Minibinder mutants against a bacterial DUF2190 family protein

Target, a bacterial DUF2190 family protein: MAFPTVSYSRDTPAGYPGMIATTEPGWNISAVVEAGSGDIPFGRGVIFGTIEHTVKLPTALGKFAGVAIADRTVPAANGEVFKPYDQLSVRKNGSIWVTALVAVAQGDPVYMTPTGTFTNVSNSSANQLIENAEWASVTSGNNQLARLRLGVTK

Starting binder: SPEEEALRKFLELSKGIYNNLEQLRDEMSAEQMRDYIAWAFGNFVREQGGLEEEAEEEKRRILEELKDMSMDEIIEFIRRKIEEAEEELQ

The two are predicted to dock like this:
Amino acid sequence: MAFPTVSYSRDTPAGYPGMIATTEPGWNISAVVEAGSGDIPFGRGVIFGTIEHTVKLPTALGKFAGVAIADRTVPAANGEVFKPYDQLSVRKNGSIWVTALVAVAQGDPVYMTPTGTFTNVSNSSANQLIENAEWASVTSGNNQLARLRLGVTK
Amino acid sequence: SPEEEALRKFLELSKGIYNNLEQLRDEMSAEQMRDYIAWAFGNFVREQGGLEEEAEEEKRRILEELKDMSMDEIIEFIRRKIEEAEEELQ
Repeated sequence: MAFPTVSYSRDTPAGYPGMIATTEPGWNISAVVEAGSGDIPFGRGVIFGTIEHTVKLPTALGKFAGVAIADRTVPAANGEVFKPYDQLSVRKNGSIWVTALVAVAQGDPVYMTPTGTFTNVSNSSANQLIENAEWASVTSGNNQLARLRLGVTK
Repeated sequence: SPEEEALRKFLELSKGIYNNLEQLRDEMSAEQMRDYIAWAFGNFVREQGGLEEEAEEEKRRILEELKDMSMDEIIEFIRRKIEEAEEELQ
């Protein structure tokens, strides 16, 4: 996964994984990275942990909690991840920027891999369908930044 | 036949798991691989009409079978499932 390089101008890059799409309303929850989880990179999908108010990297069916929101106060030495016991915000509903593993189109279904990355293919049921989500961007190739819409009512 | 369709779906699932493990191995631990495989095979039981108790039993069985395997051994386990399914389908 590649993050955009910050330019030398006053303009920010177009976006980065875990950036909230501020033009749409949404809902965040607060959580803590469960002990025993791996580090959670910004913009990765997470599931609810086994302890109240915790989240972890996905390893279980059907308990999708949302997407880890990037936090620019996290020390650079950490490598833009949340570590076990870190507090984070999780986007549960609304739009958020993530890396799309493959080219996606608006309205495509959202599937999550076992490391919390996102695609539009089930990979023969080896990926987890995120039932109330859809892609809200069009991308042309692998590992491009795309907008994910969560909490879509069907 | 329904049995052949289930086996074909199992084969395709196993190939999907194998592809994910190969692509993501640098980001996964052996423990995460075991949990993922157990989840996937338990989910397969549900998709084939199994009871929740049967799916949970499959998860437990897979976790026990993969216990103490290295990442390489876990990946080889999936390869063997693919080979076995292909042989039964011929």

Every structure and binding outcome here comes from computation, not experiment.

1. The first mutant puts Asn20His and Asp35Glu into the starting binder, the initial incumbent. Asn20, in helix 1, hydrogen-bonds to target Asn123, Asn127 and the Ala126 backbone, while Asp35, in helix 2, rests against target Thr59. This pair on the target: probable impairment, and a large one. The binder can no longer be placed reliably. A histidine ring may fit poorly among the amide's partners, but the two replacements cannot be judged separately.

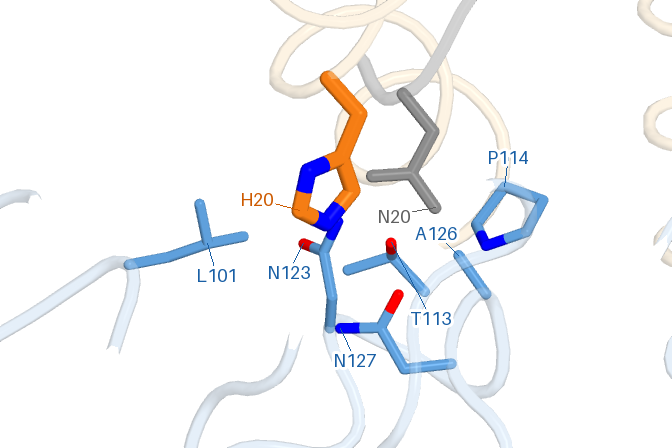
Asn20His, with the old side chain in gray, the new one in orange, and target residues including Asn123, Ala126 and Asn127 in blue. Only one of the repeated predictions is pictured each time, with dashes for its possible hydrogen bonds; the text counts only contacts that most of the models share.

2. Ile17Glu comes with Asp35Gly. Ile17, in helix 1, only grazes target Ala126, and Asp35 meets target Thr59. The variant shows far poorer predicted binding, with no dependable bound arrangement. A charge at a hydrophobic position could disturb the fold, and glycine could loosen helix 2. Either or both may be responsible.

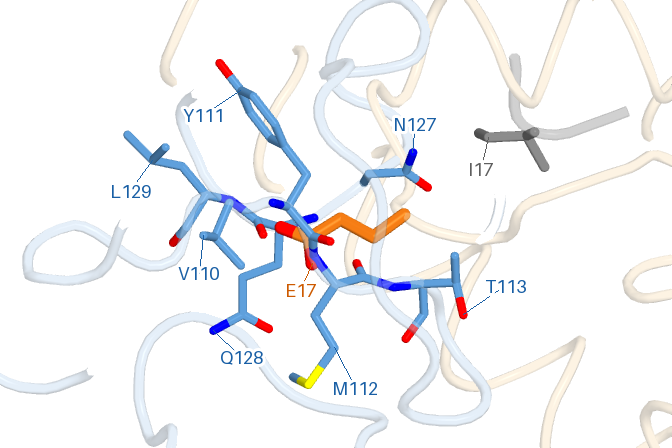
Ile17Glu laid onto the incumbent's pose, near target Met112, Thr113 and Asn127.

3. Gly16Ser adds a side chain in helix 1, where the glycine backbone hydrogen-bonds to target Asn123. If I had to sum up the prediction, it'd be much worse. No convincing complex emerges. The helix probably comes so close to the target here that even serine is hard to accommodate.

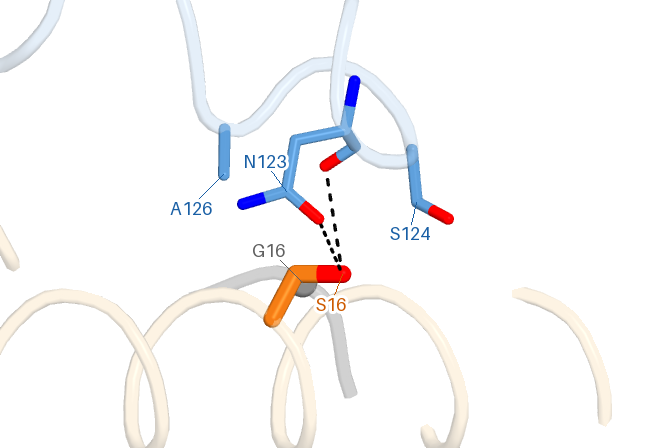
Gly16Ser beside target Asn123, Ser124 and Ala126.

4. Glu12Ile and Leu13Phe change neighbors in helix 1. Glu12 brushes target Ser124, and Leu13 lies against target Ser125 and Ala126. These replacements on the target: probable severe impairment. The binder's position becomes uncertain. An aromatic ring might crowd the target loop, and isoleucine might suit the polar edge poorly, but this mutant does not distinguish the two.

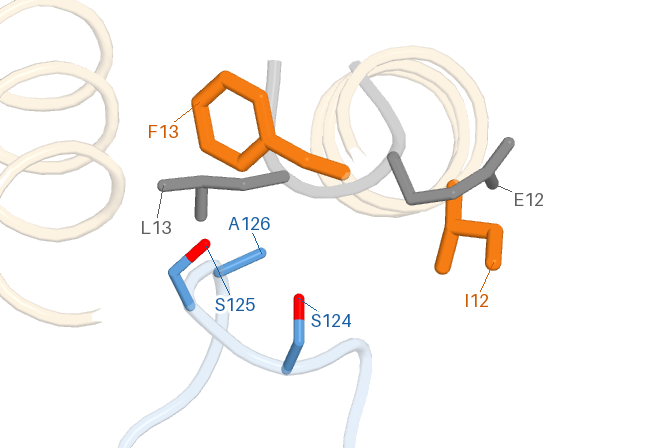
Leu13Phe and Glu12Ile alongside target Ser124, Ser125 and Ala126.

5. Leu24Phe is paired with Ala40Leu. Leu24, in helix 1, sits against target Pro114 and Thr115, whereas Ala40, in helix 2, has no lasting target contact. The variant shows far better predicted binding and becomes the incumbent, carrying both replacements forward. Phe24 keeps the old contacts and extends to target Leu101 and Thr113. Leu40 reaches target Ala126, which binder Leu13 gives up, and binder Gln32 gains a hydrogen bond to the target's Ser37 backbone. The larger hydrophobic side chains plausibly fill spare room, though neither can be credited alone.

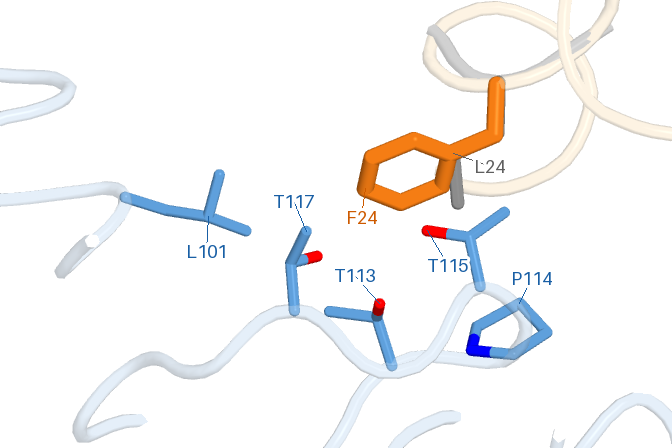
Leu24Phe with target Leu101, Thr113, Pro114 and Thr115.

6. Gly16Leu and Phe24His alter the glycine bonded to target Asn123 and the ring covering target Leu101, Thr113, Pro114 and Thr115. Summed up briefly, the prediction is far worse. There is no trustworthy docked structure to inspect. Leucine probably crowds position 16, as serine seems to, and the more polar histidine may match the phenylalanine's patch less well.

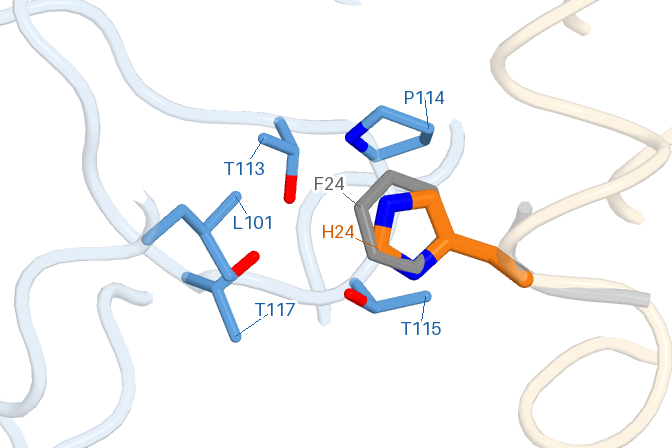
Phe24His laid onto the incumbent's pose, with target Leu101, Thr113, Pro114 and Thr115.

7. Met28Tyr changes a binder loop residue that leans on target Pro114 and Thr115. Met28Tyr on the target: probable impairment, by a wide margin. Tyrosine touches the same pair, and binder Glu27 settles against Thr115. However, binder Phe24 loses Pro114, and binder Asn20 loses its bond to the target's Ala126 backbone. The rigid ring appears to displace neighbors that flexible methionine accommodates.

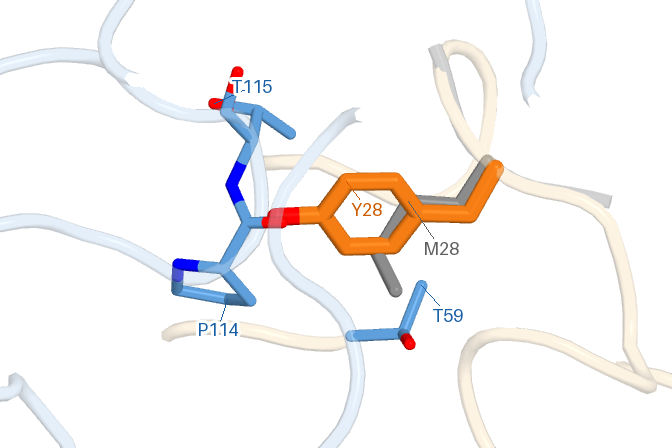
Met28Tyr near target Thr59, Pro114 and Thr115.

8. Trp39Ser replaces a helix 2 ring that lies across target Ala60 and Leu61. The Trp39Ser variant shows better predicted binding and takes over as incumbent. Serine still touches Ala60 and adds a hydrogen bond to the Leu61 backbone, while binder Asn43 now meets Leu61. A small polar residue likely lets the helix nestle against this target loop and use its exposed backbone.

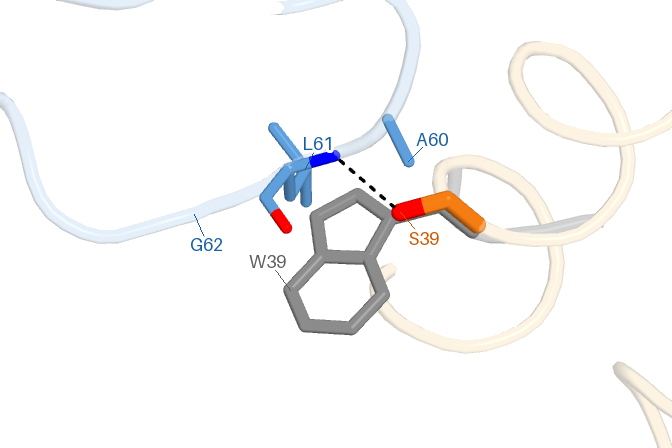
Trp39Ser beside target Ala60, Leu61 and Gly62.

9. Ile37Val trims a helix 2 residue with no persistent target contact. In a word, the prediction is neutral, and the incumbent keeps Ile37. Valine also stays clear of the target, and the fold presumably tolerates one carbon fewer.

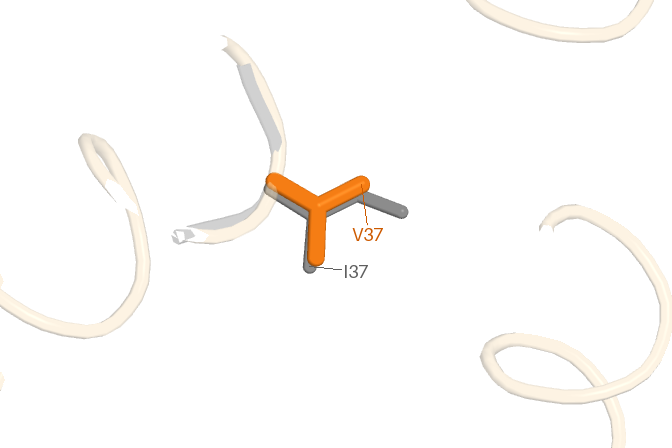
Ile37Val, with no target residue near enough to draw.

10. Ser39Asn and Asn43Arg sit a turn apart in helix 2. Ser39 touches target Ala60 and bonds to the Leu61 backbone, and Asn43 rests on that same leucine. This pair on the target: probable wash, so neither is kept. Asn39 contacts both target residues and hydrogen-bonds to the Ala60 backbone, while Arg43 bonds to the backbone of target Ser125. Meanwhile binder Leu13 loses Ser125, and binder Asn20 loses its bond to target Ala126. Gains on helix 2 seem to cancel against losses on helix 1.

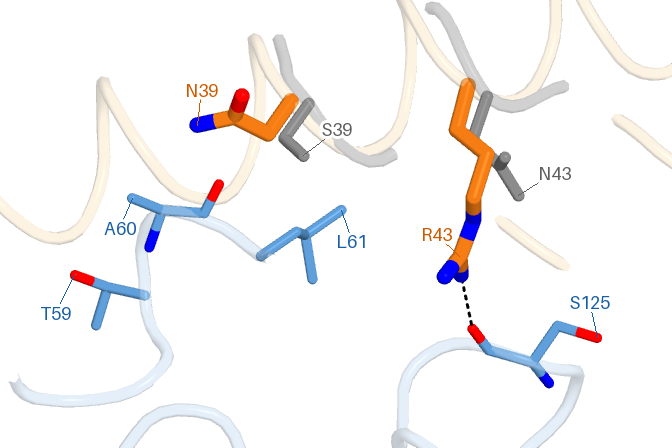
Ser39Asn and Asn43Arg with target Thr59, Ala60, Leu61 and Ser125.

11. Tyr18Leu changes a helix 1 residue that makes no regular contact with the target. The Tyr18Leu variant shows essentially unchanged predicted binding, and the incumbent stands. Leucine finds no steady partner either, suggesting that this position contributes little to the interface.

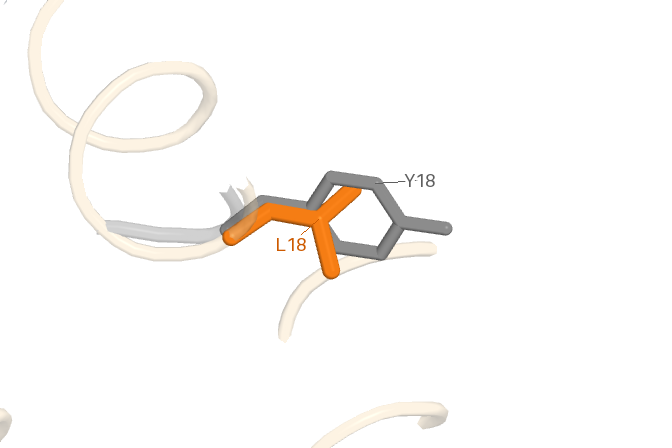
Tyr18Leu, with no target residue within drawing distance.

12. Asn20Tyr and Tyr36Asn affect both helices. Each original residue touches target Pro114 and hydrogen-bonds to the target's Ala126 backbone. Asn20 also bonds to target Asn123 and Asn127, and Tyr36 pairs backbone to backbone with target Thr59. If I had to sum up this exchange, it'd be much worse in prediction. The complex has no reliable geometry. Tyrosine is probably too bulky at 20 and asparagine too short at 36, though their shares are unresolved.

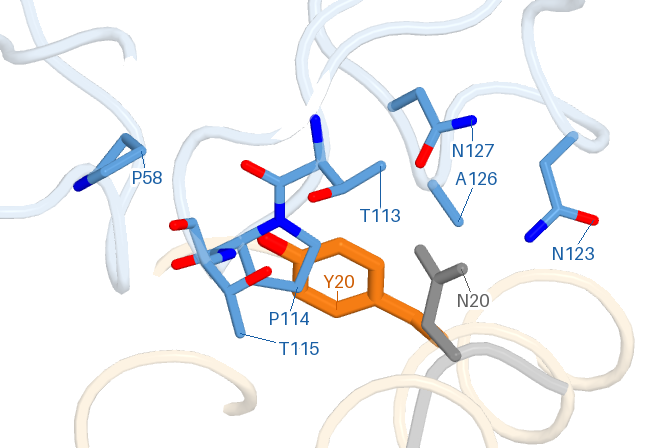
Asn20Tyr laid onto the incumbent's pose, among target Pro114, Asn123, Ala126 and Asn127.

13. Gly16Ala adds a methyl group where the binder backbone bonds to target Asn123. Gly16Ala on the target: probable impairment. Alanine presses against Asn123, but the hydrogen bond is gone. Binder Leu13 also leaves target Ser125, and binder Asn20 and Ser39 lose their bonds to the backbones of target Ala126 and Leu61, respectively. Even a methyl seems to wedge the surfaces apart, consistent with the larger setbacks in mutants carrying serine or leucine here.

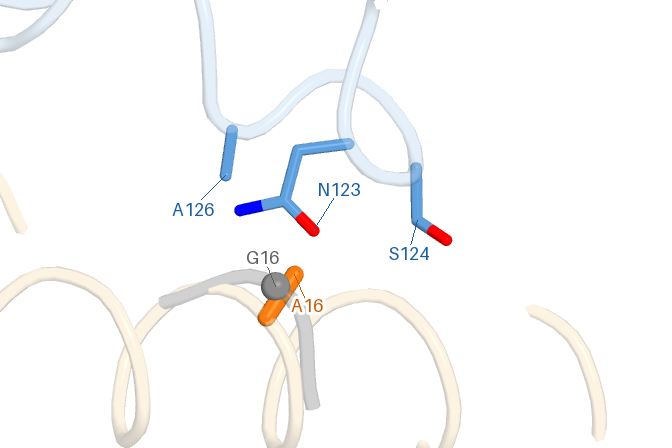
Gly16Ala next to target Asn123, Ser124 and Ala126.

14. Asn20Met replaces the amide that bonds to target Asn123, Ala126 and Asn127 and touches target Pro114. The Asn20Met variant shows far poorer predicted binding. Methionine retains only Pro114. Binder Met28 picks up target Thr59, and binder Tyr36 picks up target Ala60 and Leu61. Against that, the binder loses the Glu27 salt bridge to target Arg44, the Gln32 bond to target Ser37 and the Ser39 contact with Ala60. Without its polar anchor, the interface apparently shifts.

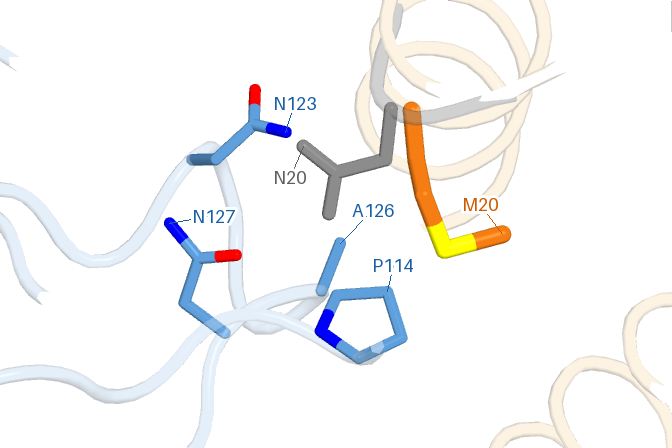
Asn20Met with target Pro114, Asn123, Ala126 and Asn127.

15. Asn20Gln lengthens the same binder residue by one methylene, retaining the amide group that engages target Asn123, Ala126 and Asn127. Put briefly, the predicted result is far worse. No credible binding mode remains. Together with the methionine result, this suggests that the site needs both asparagine's chemistry and its exact reach.

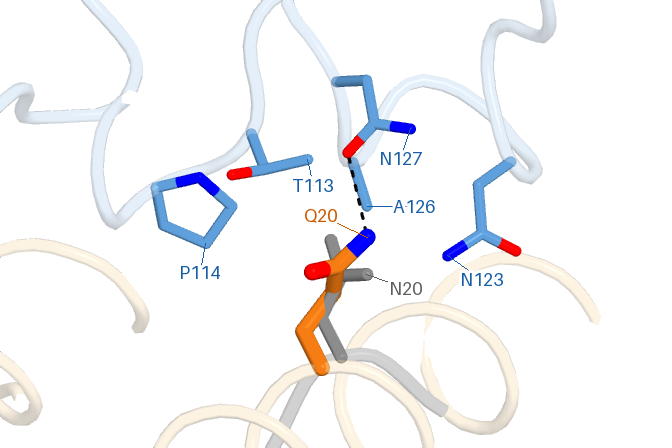
Asn20Gln among target Pro114, Asn123, Ala126 and Asn127.

16. Glu12Ile now appears alone, at the binder position that skims target Ser124. Glu12Ile on the target: probable impairment. Isoleucine makes fuller contact with Ser124, so the contacts do not explain the decline. Glutamate may simply suit an exposed helical site better. The larger setback in mutant 4 hints that Leu13Phe adds a cost, although that mutant has a different parent.

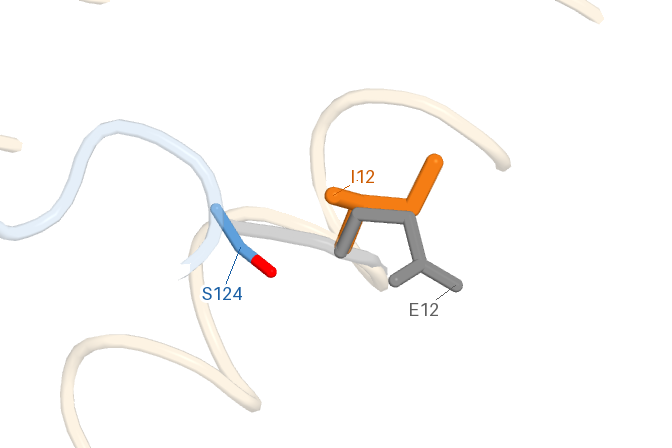
Glu12Ile beside target Ser124.

17. Phe24Thr replaces the binder ring that, in this incumbent, spans target Thr113, Pro114 and Thr115. The Phe24Thr variant shows poorer predicted binding. Threonine reaches only Thr115. Binder Glu27 gains a hydrogen bond to Thr115 and binder Met28 touches target Thr59, but these apparently cannot make up for the ring's broad nonpolar coverage.

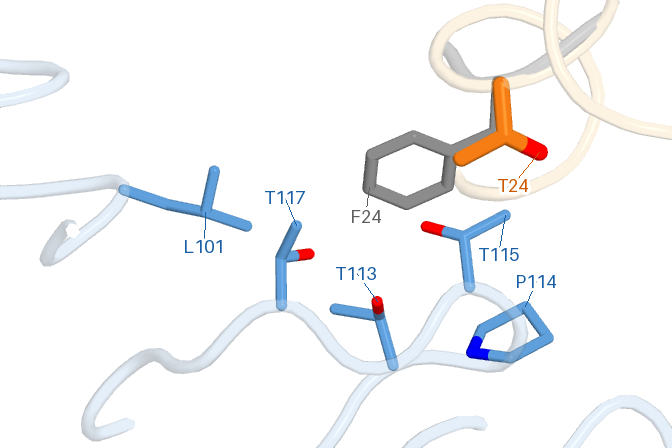
Phe24Thr with target Leu101, Thr113, Pro114 and Thr115.

18. Gln32Arg changes a helix 2 residue that bonds to the target's Ser37 backbone and rests on target Thr59. If I had to sum up its prediction in a word, it'd be neutral, and Gln32 stays. Arginine instead contacts target Leu57 and bonds to the backbone of target Pro114. Binder Tyr36 and Leu40 gain target Ala60, but Tyr36 loses its backbone bond to Thr59, and binder Ser39 loses both Ala60 and its bond to target Leu61. This looks like an even trade.

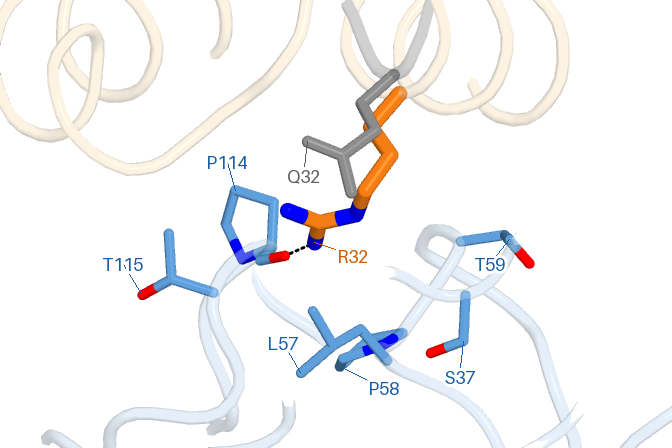
Gln32Arg near target Ser37, Leu57, Thr59 and Pro114.

The best design is mutant 8, which carries Leu24Phe, Trp39Ser and Ala40Leu. Its interface is modelled with confidence, and its predicted binding is far better than the starting binder's.

Final binder: SPEEEALRKFLELSKGIYNNLEQFRDEMSAEQMRDYIASLFGNFVREQGGLEEEAEEEKRRILEELKDMSMDEIIEFIRRKIEEAEEELQ

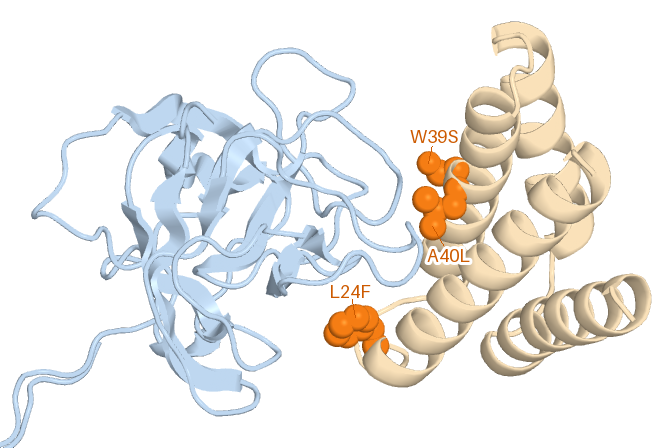
The final complex, with the target in pale blue, the binder in pale orange, and the Leu24Phe, Trp39Ser and Ala40Leu side chains as orange spheres.

Against the target loop from Asn123 to Asn127, the predictions favor a close, precise fit: glycine at binder position 16 and asparagine at 20. Around target Pro114 and Thr115, they favor a broad nonpolar ring at binder position 24 and flexible methionine at 28. Beside target Ala60 and Leu61, they favor a small hydrogen-bonding residue at binder position 39. Hydrophobic Leu40 belongs to the favored binder too, although its benefit is seen only together with Phe24. Binder Tyr36, which links target Thr59, Pro114 and Ala126, and binder Glu27, which pairs with target Arg44, support the modelled interface, but neither is tested alone.

The predictions argue against adding a side chain at binder position 16, changing the length or polarity of 20, or placing isoleucine at 12, threonine at 24 or tyrosine at 28. They leave more freedom at 18 and 37, away from the target, and at 32, where either glutamine or arginine finds a backbone partner.